Trying replacements in a minibinder for a helix-turn-helix protein

The target is a DNA-binding helix-turn-helix protein from Bacillota.

Target sequence: MYFYQRIRDLREDNDLSQQKVADYPEVTRQQYQLYECGKREMPMHLFIKLADFYKVSLDYLAGRRLHRKDSHS

Starting binder sequence: MSEYVNYEELSPEEKFEYVMKIFVFFFLRKRGIREVLTDEEVKRLIEIIKEEYKENLKELGFSDEEIEELFEKQRGKIARGLMREAERLR

Folding the sequences together gives this model.
């Protein structure tokens, strides 16, 4: 699944630590790391919380869309 | 659909519709389904999707009754989504 890279890019683009992001869905930093790197399948409720945290659509976060808004190219 | 939606503010029907689009997308990618689907294939896949994601839907707060009702109510939307997504993945 390609969404793991998108989730990591979002965190890094916002200059957030894994701990800071993990606090929002109330998971441990270690659990978050496993989800972010793709070693553990992310449950849908966590996926939804991350979309809410970053204020992006589930479509964007899942990789169904390439951009946060309409494509320029 | 393309812009941020606050999930917690959605009605149960809207919540279901929203997450089902993502479940359909993940389902097709996991299985490598990348083709034009017949109506019969779509009907079969909807039943498989219902069973595969029933527990995820319950974890999101949907009751067994709501899941059955919403799948029937939104069956047409799910079917069209399956066909559209399978072709997009080609």
């Amino acid at each position: 699944m390609y969404f793991y890279q998108r989730i990591r890019d979002l965190r890094e683009d916002n200059d957030l630590s894994q701990q800071k992001v993990a606090d929002y869905p109330e998971v441990t930093r270690q659990q978050y790391q496993l989800y972010e790197c793709g070693k553990r399948e992310m449950p849908m409720h966590l996926f939804i919380k991350l979309a809410d945290f970053y204020k992006v659509s589930l479509d964007y976060l899942a990789g169904r869309r390439l951009h946060r808004k309409d494509s320029h190219s | 659909m393309s812009e941020y939606v606050n999930y917690e503010e959605l009605s149960p029907e809207e919540k279901f519709e929203y997450v089902m689009k993502i479940f359909v997308f993940f389902f097709l990618r996991k299985r490598g389904i990348r083709e034009v689907l017949t109506d019969e294939e779509v009907k079969r896949l909807i039943e498989i999707i219902k069973e595969e994601y029933k527990e995820n839907l319950k974890e999101l707060g949907f009751s067994d009754e709501e899941i059955e009702e919403l799948f029937e109510k939104q069956r047409g939307k799910i079917a069209r989504g399956l066909m559209r997504e399978a072709e997009r993945l080609r």

All structures here are modelled, so every effect on binding is a prediction, not a measurement.

The first trial pairs Y18I with I22V in the binder's first helix. Y18 rests against target L58 and hydrogen bonds to its backbone, while I22 touches target M44, L58, D59 and A62. Would this variant bind better or worse than the starting design?

Result: Worse, by prediction. I18 still touches L58 but cannot make the hydrogen bond, and V22 trades D59 for target F47. The missing hydroxyl, the smaller side chains or both could be responsible.

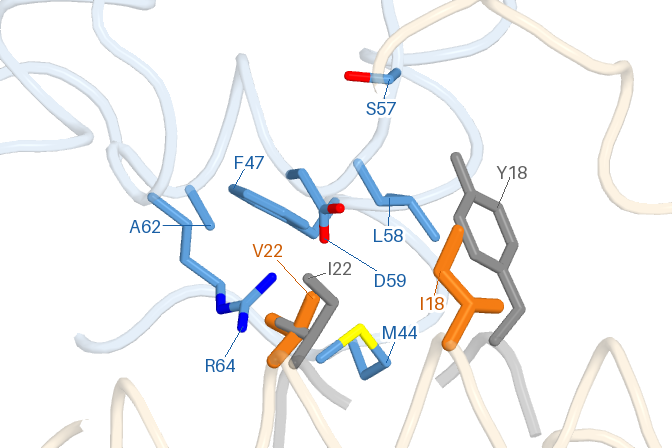
Y18I and I22V near target M44, F47, L58, D59 and A62, with old side chains gray, new ones orange and target residues blue. Throughout, dashed lines are the polar contacts of just the one model drawn; the description keeps to bonds found in a majority of the models.

The next trial makes P12K in the first helix and Y53K in the second. Neither original residue has a steady target contact. Is the pair worth pursuing?

Result: Yes, it is predicted to bind better, and both replacements carry forward. K53 forms a salt bridge with target E41, while K12 stays uninvolved. The new charge pair is a plausible cause, though neither replacement is tested alone.

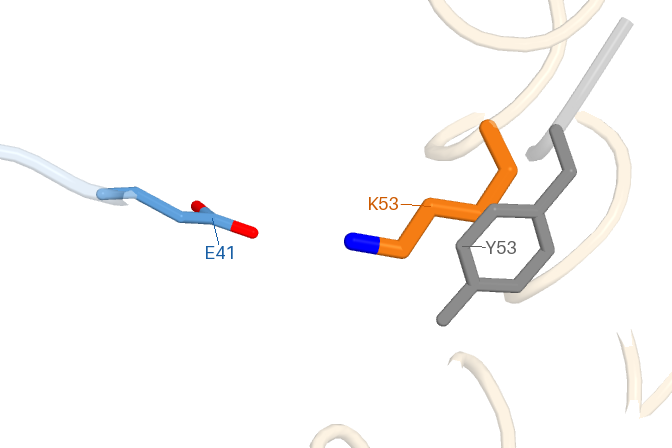
Y53K beside target E41.

Binder I22 now touches target M44, F47, L58, D59 and A62, and F26, a turn along the helix, meets target F3, F47 and A62. With I22Y and F26K, would the binder hold on more firmly?

Result: No, far less firmly in the model. Y22 loses L58 and D59, and K26 leaves F47 and A62 to pair with target E41. The binder shifts, and its K53 bridge breaks. A new salt bridge apparently cannot make up for the disrupted hydrophobic packing.

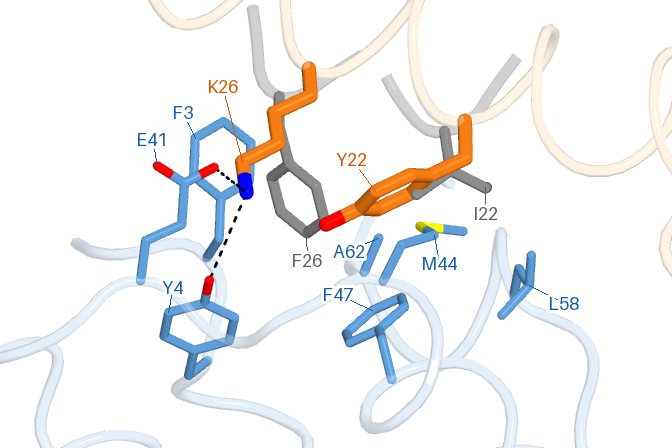
I22Y and F26K among target F3, E41, M44, F47 and A62.

In the binder's third helix, R88 lies against target R65 and hydrogen bonds to its backbone, but also sits near the positive charge of target R64. Should R88S go into affinity maturation?

Result: It is optional, as predicted binding is about the same, and R88 stays. Serine makes no lasting target contact, so relief from repulsion may offset the lost interactions.

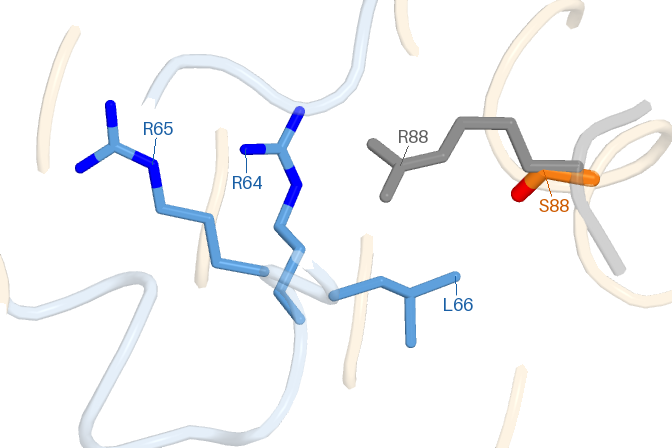
R88S near target R64, R65 and L66.

The ring of F25, in the binder's first helix, covers target A62, G63 and R64. Would F25E bind better or worse than the best design so far?

Result: Worse, the model suggests. E25 forms a salt bridge with R64 but lets go of A62 and G63. Even with a new hydrogen bond from binder R29 to the A62 backbone, polar contacts seem a poor exchange for the broad ring.

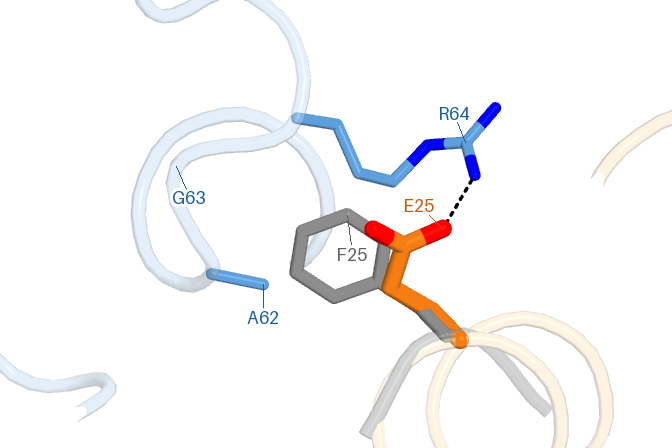
F25E beside target A62, G63 and R64.

From the binder's second helix, L60 leans on target M44 and H45. Is L60F worth pursuing?

Result: No, it is predicted to bind far worse. F60 keeps both partners and adds target I48, but the binder shifts and its Y18 loses the hydrogen bond to target L58. The ring is probably too bulky to fit without disturbing contacts elsewhere.

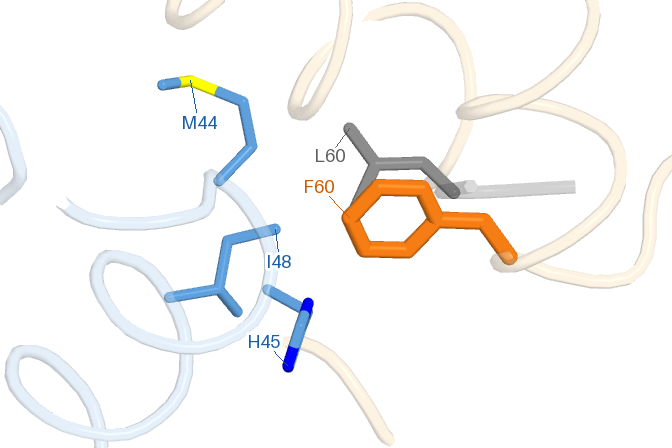
L60F with target M44, H45 and I48.

Binder F23, in the first helix, touches target M44, and E85, in the third, forms a salt bridge with target R64. Would F23M and E85M give a firmer hold?

Result: No, the modelled hold is weaker. M23 still meets M44, but neutral M85 only grazes R64. The lost salt bridge is a likely cost, though removing the aromatic ring may also matter.

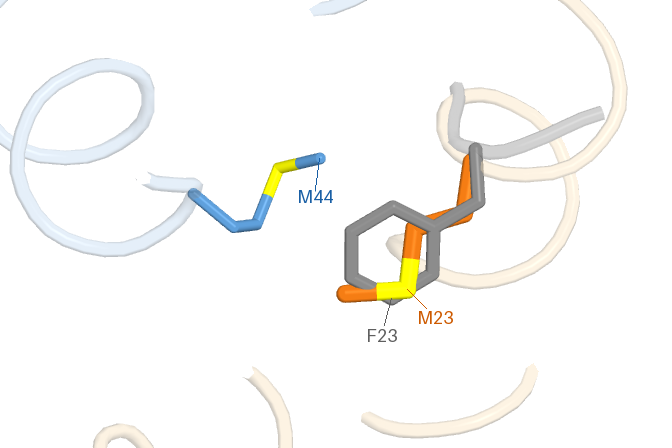
F23M against target M44.

The next trial combines F26P and E59V. Binder F26 nestles against target F3, F47 and A62, while E59, in the second helix, just brushes target P43 and H45. Does this pair belong in affinity maturation?

Result: No, it is predicted to undermine binding severely. The model cannot place the binder reliably, so new contacts are unknown. Proline removes the ring and tends to break helices, making F26P the likelier cause.

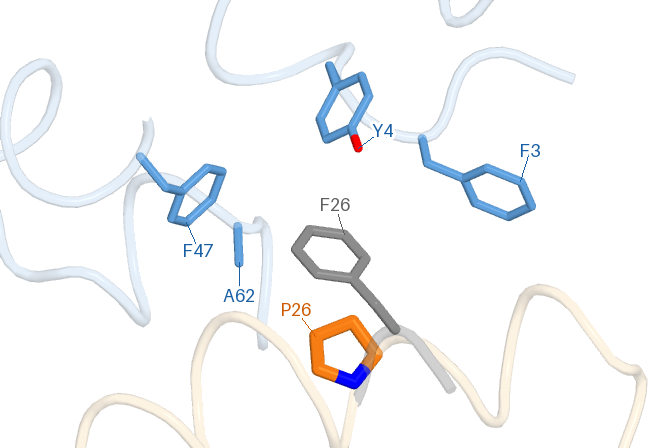
F26P, with the variant laid onto the earlier design's pose, near target F3, Y4, F47 and A62.

Binder F26 shares target F3 with R29, its neighbor a turn away, and also contacts target F47 and A62. Would F26K with R29E bind better or worse than the best design so far?

Result: Far worse, by prediction. K26 retains only F47, E29 scarcely reaches target M1, and binder I22 and F25 lose some packing too. These charged replacements seem poorly suited to the target's aromatic patch.

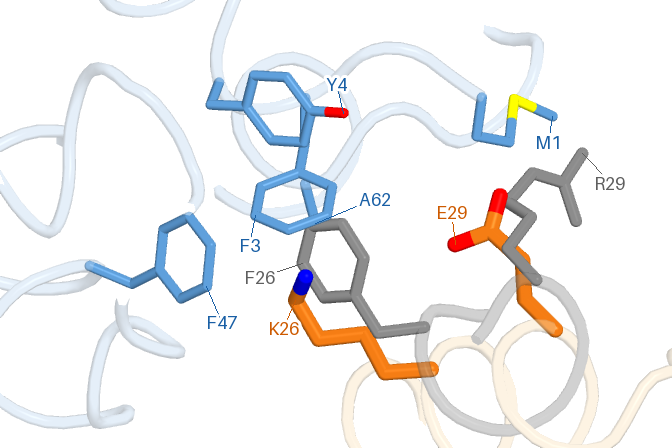
F26K and R29E near target M1, F3, F47 and A62.

N56, in the binder's second helix, barely reaches target M44, while binder E85 pairs with target R64. Are N56Q and E85D worth pursuing?

Result: Yes, predicted binding improves, and both are kept. Q56 hydrogen bonds to the backbone of M44, and D85 preserves the salt bridge. Glutamine's extra length plausibly brings its amide within reach, although the shorter acid could contribute too.

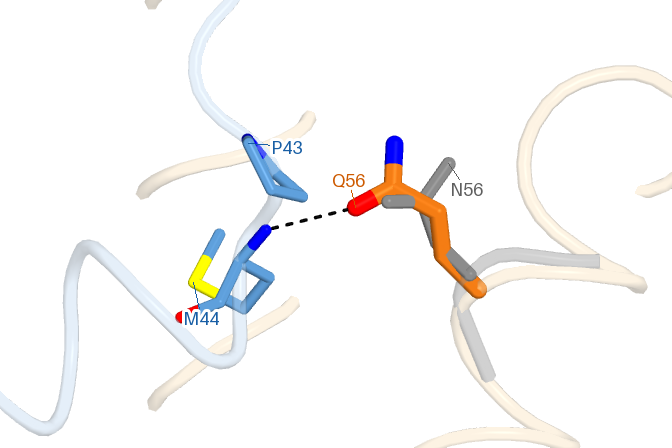
N56Q beside target P43 and M44.

In the binder's opening loop, E3 skims target S57, R65, R68 and K69, while V19 in the first helix sits on target M44. With E3Q and V19Y, would the binder hold on more firmly?

Result: No, the predicted hold is far weaker. Q3 remains peripheral, while Y19 spreads across target M44, I48 and L58. Binder Y7 moves from I48 to L58, and binder Y18 loses its hydrogen bond, suggesting that the new tyrosine crowds its neighbors.

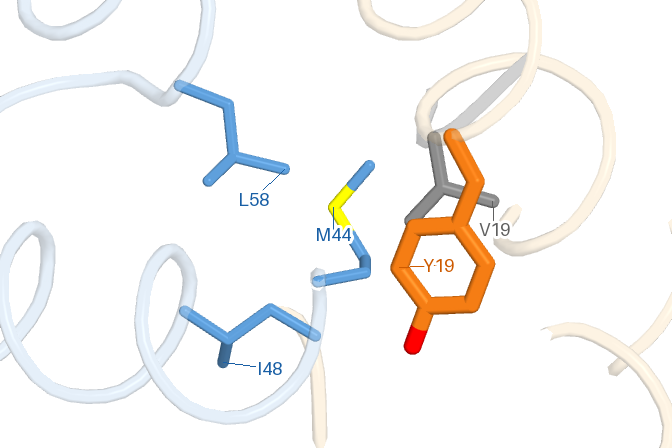
V19Y among target M44, I48 and L58.

The binder's own M1 lightly touches S71, H72 and S73 in the target's tail. Should M1S go into affinity maturation?

Result: Yes, it is predicted to boost binding and joins the best design so far. S1 only grazes target Y60, and binder R88 no longer sits close to target R64. These contacts do not clearly explain the gain.

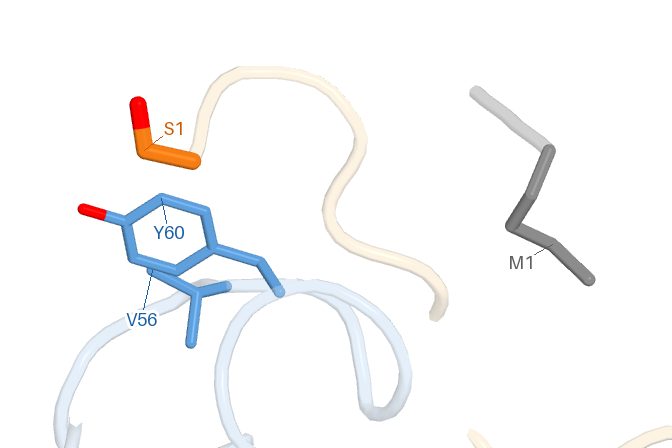
M1S, with the old binder laid onto the new pose, near target V56 and Y60.

Binder L60 rests on target M44 and H45, and R84, in the third helix, lies near the similarly charged target R64. Would L60A with R84P bind better or worse than the best design so far?

Result: Far worse, in the model. A60 loses M44 and hardly reaches H45, while P84 has no steady target contact. Alanine probably leaves a gap and proline may distort the helix, but this trial cannot separate the effects.

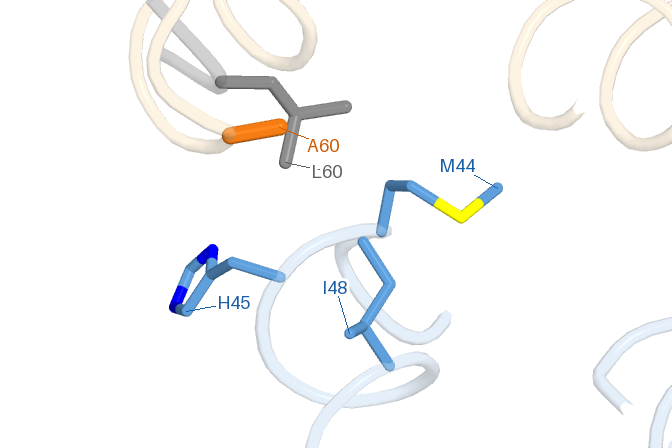
L60A near target M44, H45 and I48.

The binder's I48, in its second helix, makes no lasting contact with the target. Is I48E worth pursuing?

Result: Not for binding, which is predicted to be about the same, so it is left out. Binder E3 picks up target R68, but E48 itself stays off the interface, probably explaining the lack of effect.

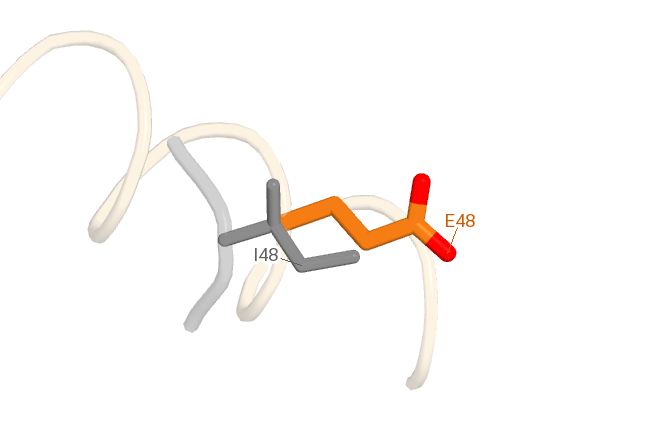
Binder I48E, with no target residue close enough to draw.

K30, in the binder's first helix, touches target F3 and forms a salt bridge with target E41, while M83, in the third, has no steady target partner. Would K30R and M83R tighten the hold?

Result: No, the modelled hold is about as firm as before, and neither is kept. R30 lies against F3 and E41, giving up the salt bridge but hydrogen bonding to target Y4, which looks like an even trade. R83 stays out of contact.

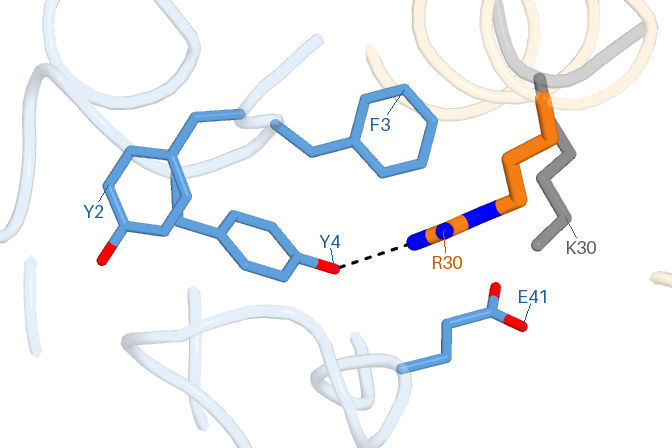
K30R with target F3, Y4 and E41.

E35 sits in a binder loop with no steady target contact. Does E35R belong in affinity maturation?

Result: It is optional, since predicted binding seems unaffected, and E35 stays. R35 finds no target partner either, so the reversed charge is probably too distant to matter.

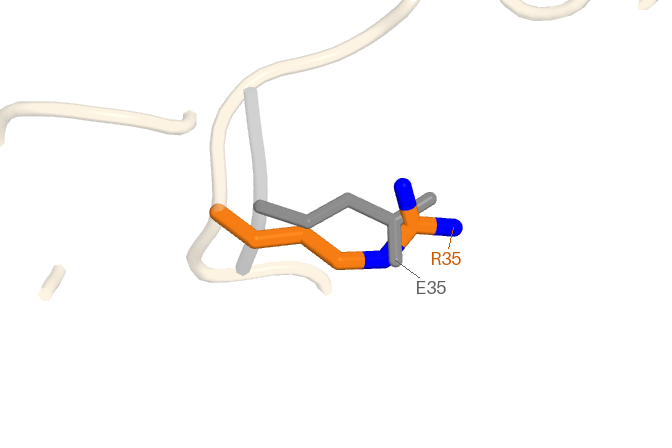
E35R, with no target residue close enough to draw.

Binder K30 still lies against target F3 and pairs with target E41. Would K30P bind better or worse than the best design so far?

Result: Far worse, by prediction. P30 loses both interactions. Proline also lacks the backbone hydrogen that helices rely on, so it may distort this part of the binding helix.

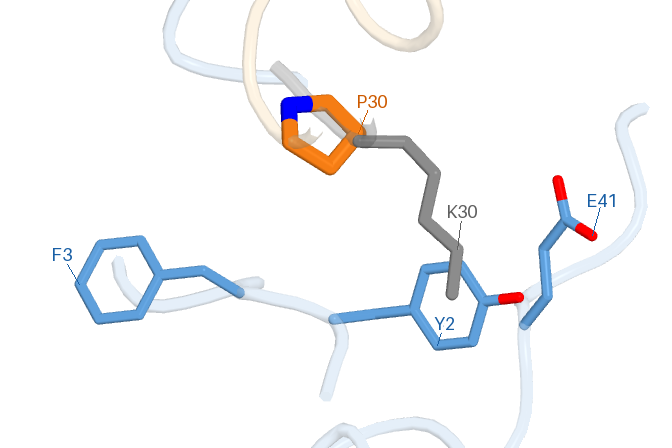
K30P near target Y2, F3 and E41.

Binder F26 now sits among target F3, Y4, F47 and A62. Is F26Y worth pursuing?

Result: No, it is predicted to bind worse. Y26 keeps those partners and hydrogen bonds to the backbones of F3 and A62, but binder I22 loses F47. Making room for the hydroxyl and stripping away its water may cost more than the new bonds return.

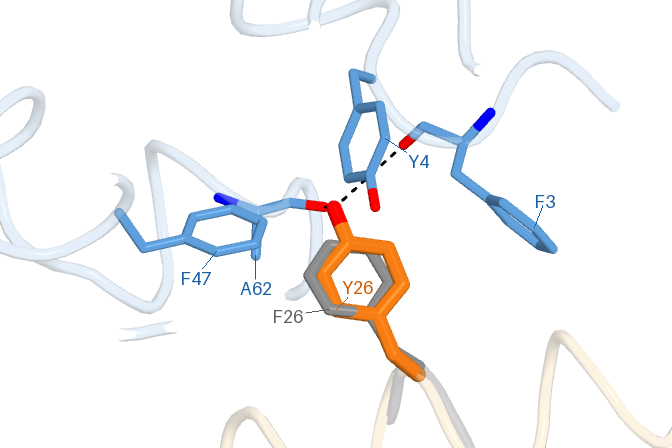
F26Y among target F3, Y4, F47 and A62.

The best design overall carries M1S, P12K, Y53K, N56Q and E85D. It is predicted to bind far better than the starting design, with a confidently modelled interface.

Final binder sequence: SSEYVNYEELSKEEKFEYVMKIFVFFFLRKRGIREVLTDEEVKRLIEIIKEEKKEQLKELGFSDEEIEELFEKQRGKIARGLMRDAERLR

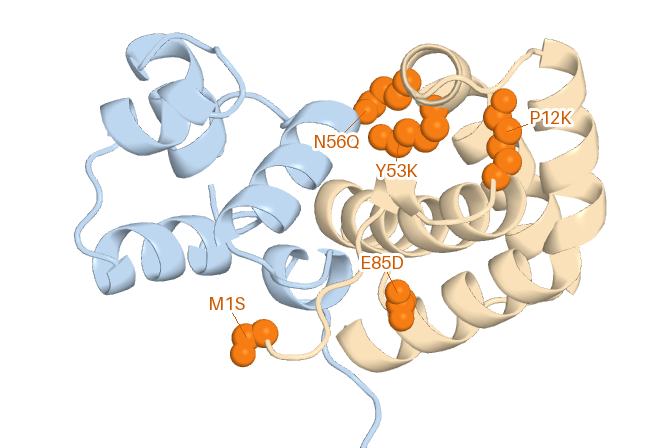
The final complex, with the target pale blue, the binder pale orange and side chains that differ from the start as orange spheres.

The predictions favor a closely fitted hydrophobic face on the binder's first helix, where Y18, V19, I22, F23, F25 and F26 cover target F3, M44, F47, L58 and A62. Phenylalanine fares best of the residues tried at 25 and 26, as does medium-sized leucine at 60 on the second helix. Paired replacements also suggest keeping a hydrogen-bonding tyrosine at 18 and compact branched side chains at 19 and 22. Binder Y4 and Y7 add contacts but remain untested.

Around this core, the predictions favor a long positive side chain at 30 near target E41, an acid at 85 facing target R64, and glutamine at 56 reaching the target's M44 backbone, the last two on paired evidence only. Lysine at 53 accompanies a gain, though its salt bridge is absent from the final model. The changes to avoid are prolines within the contacting helices, extra bulk at 19 or 60, and charged or polar groups in the hydrophobic core, even when they offer a new salt bridge or hydrogen bond.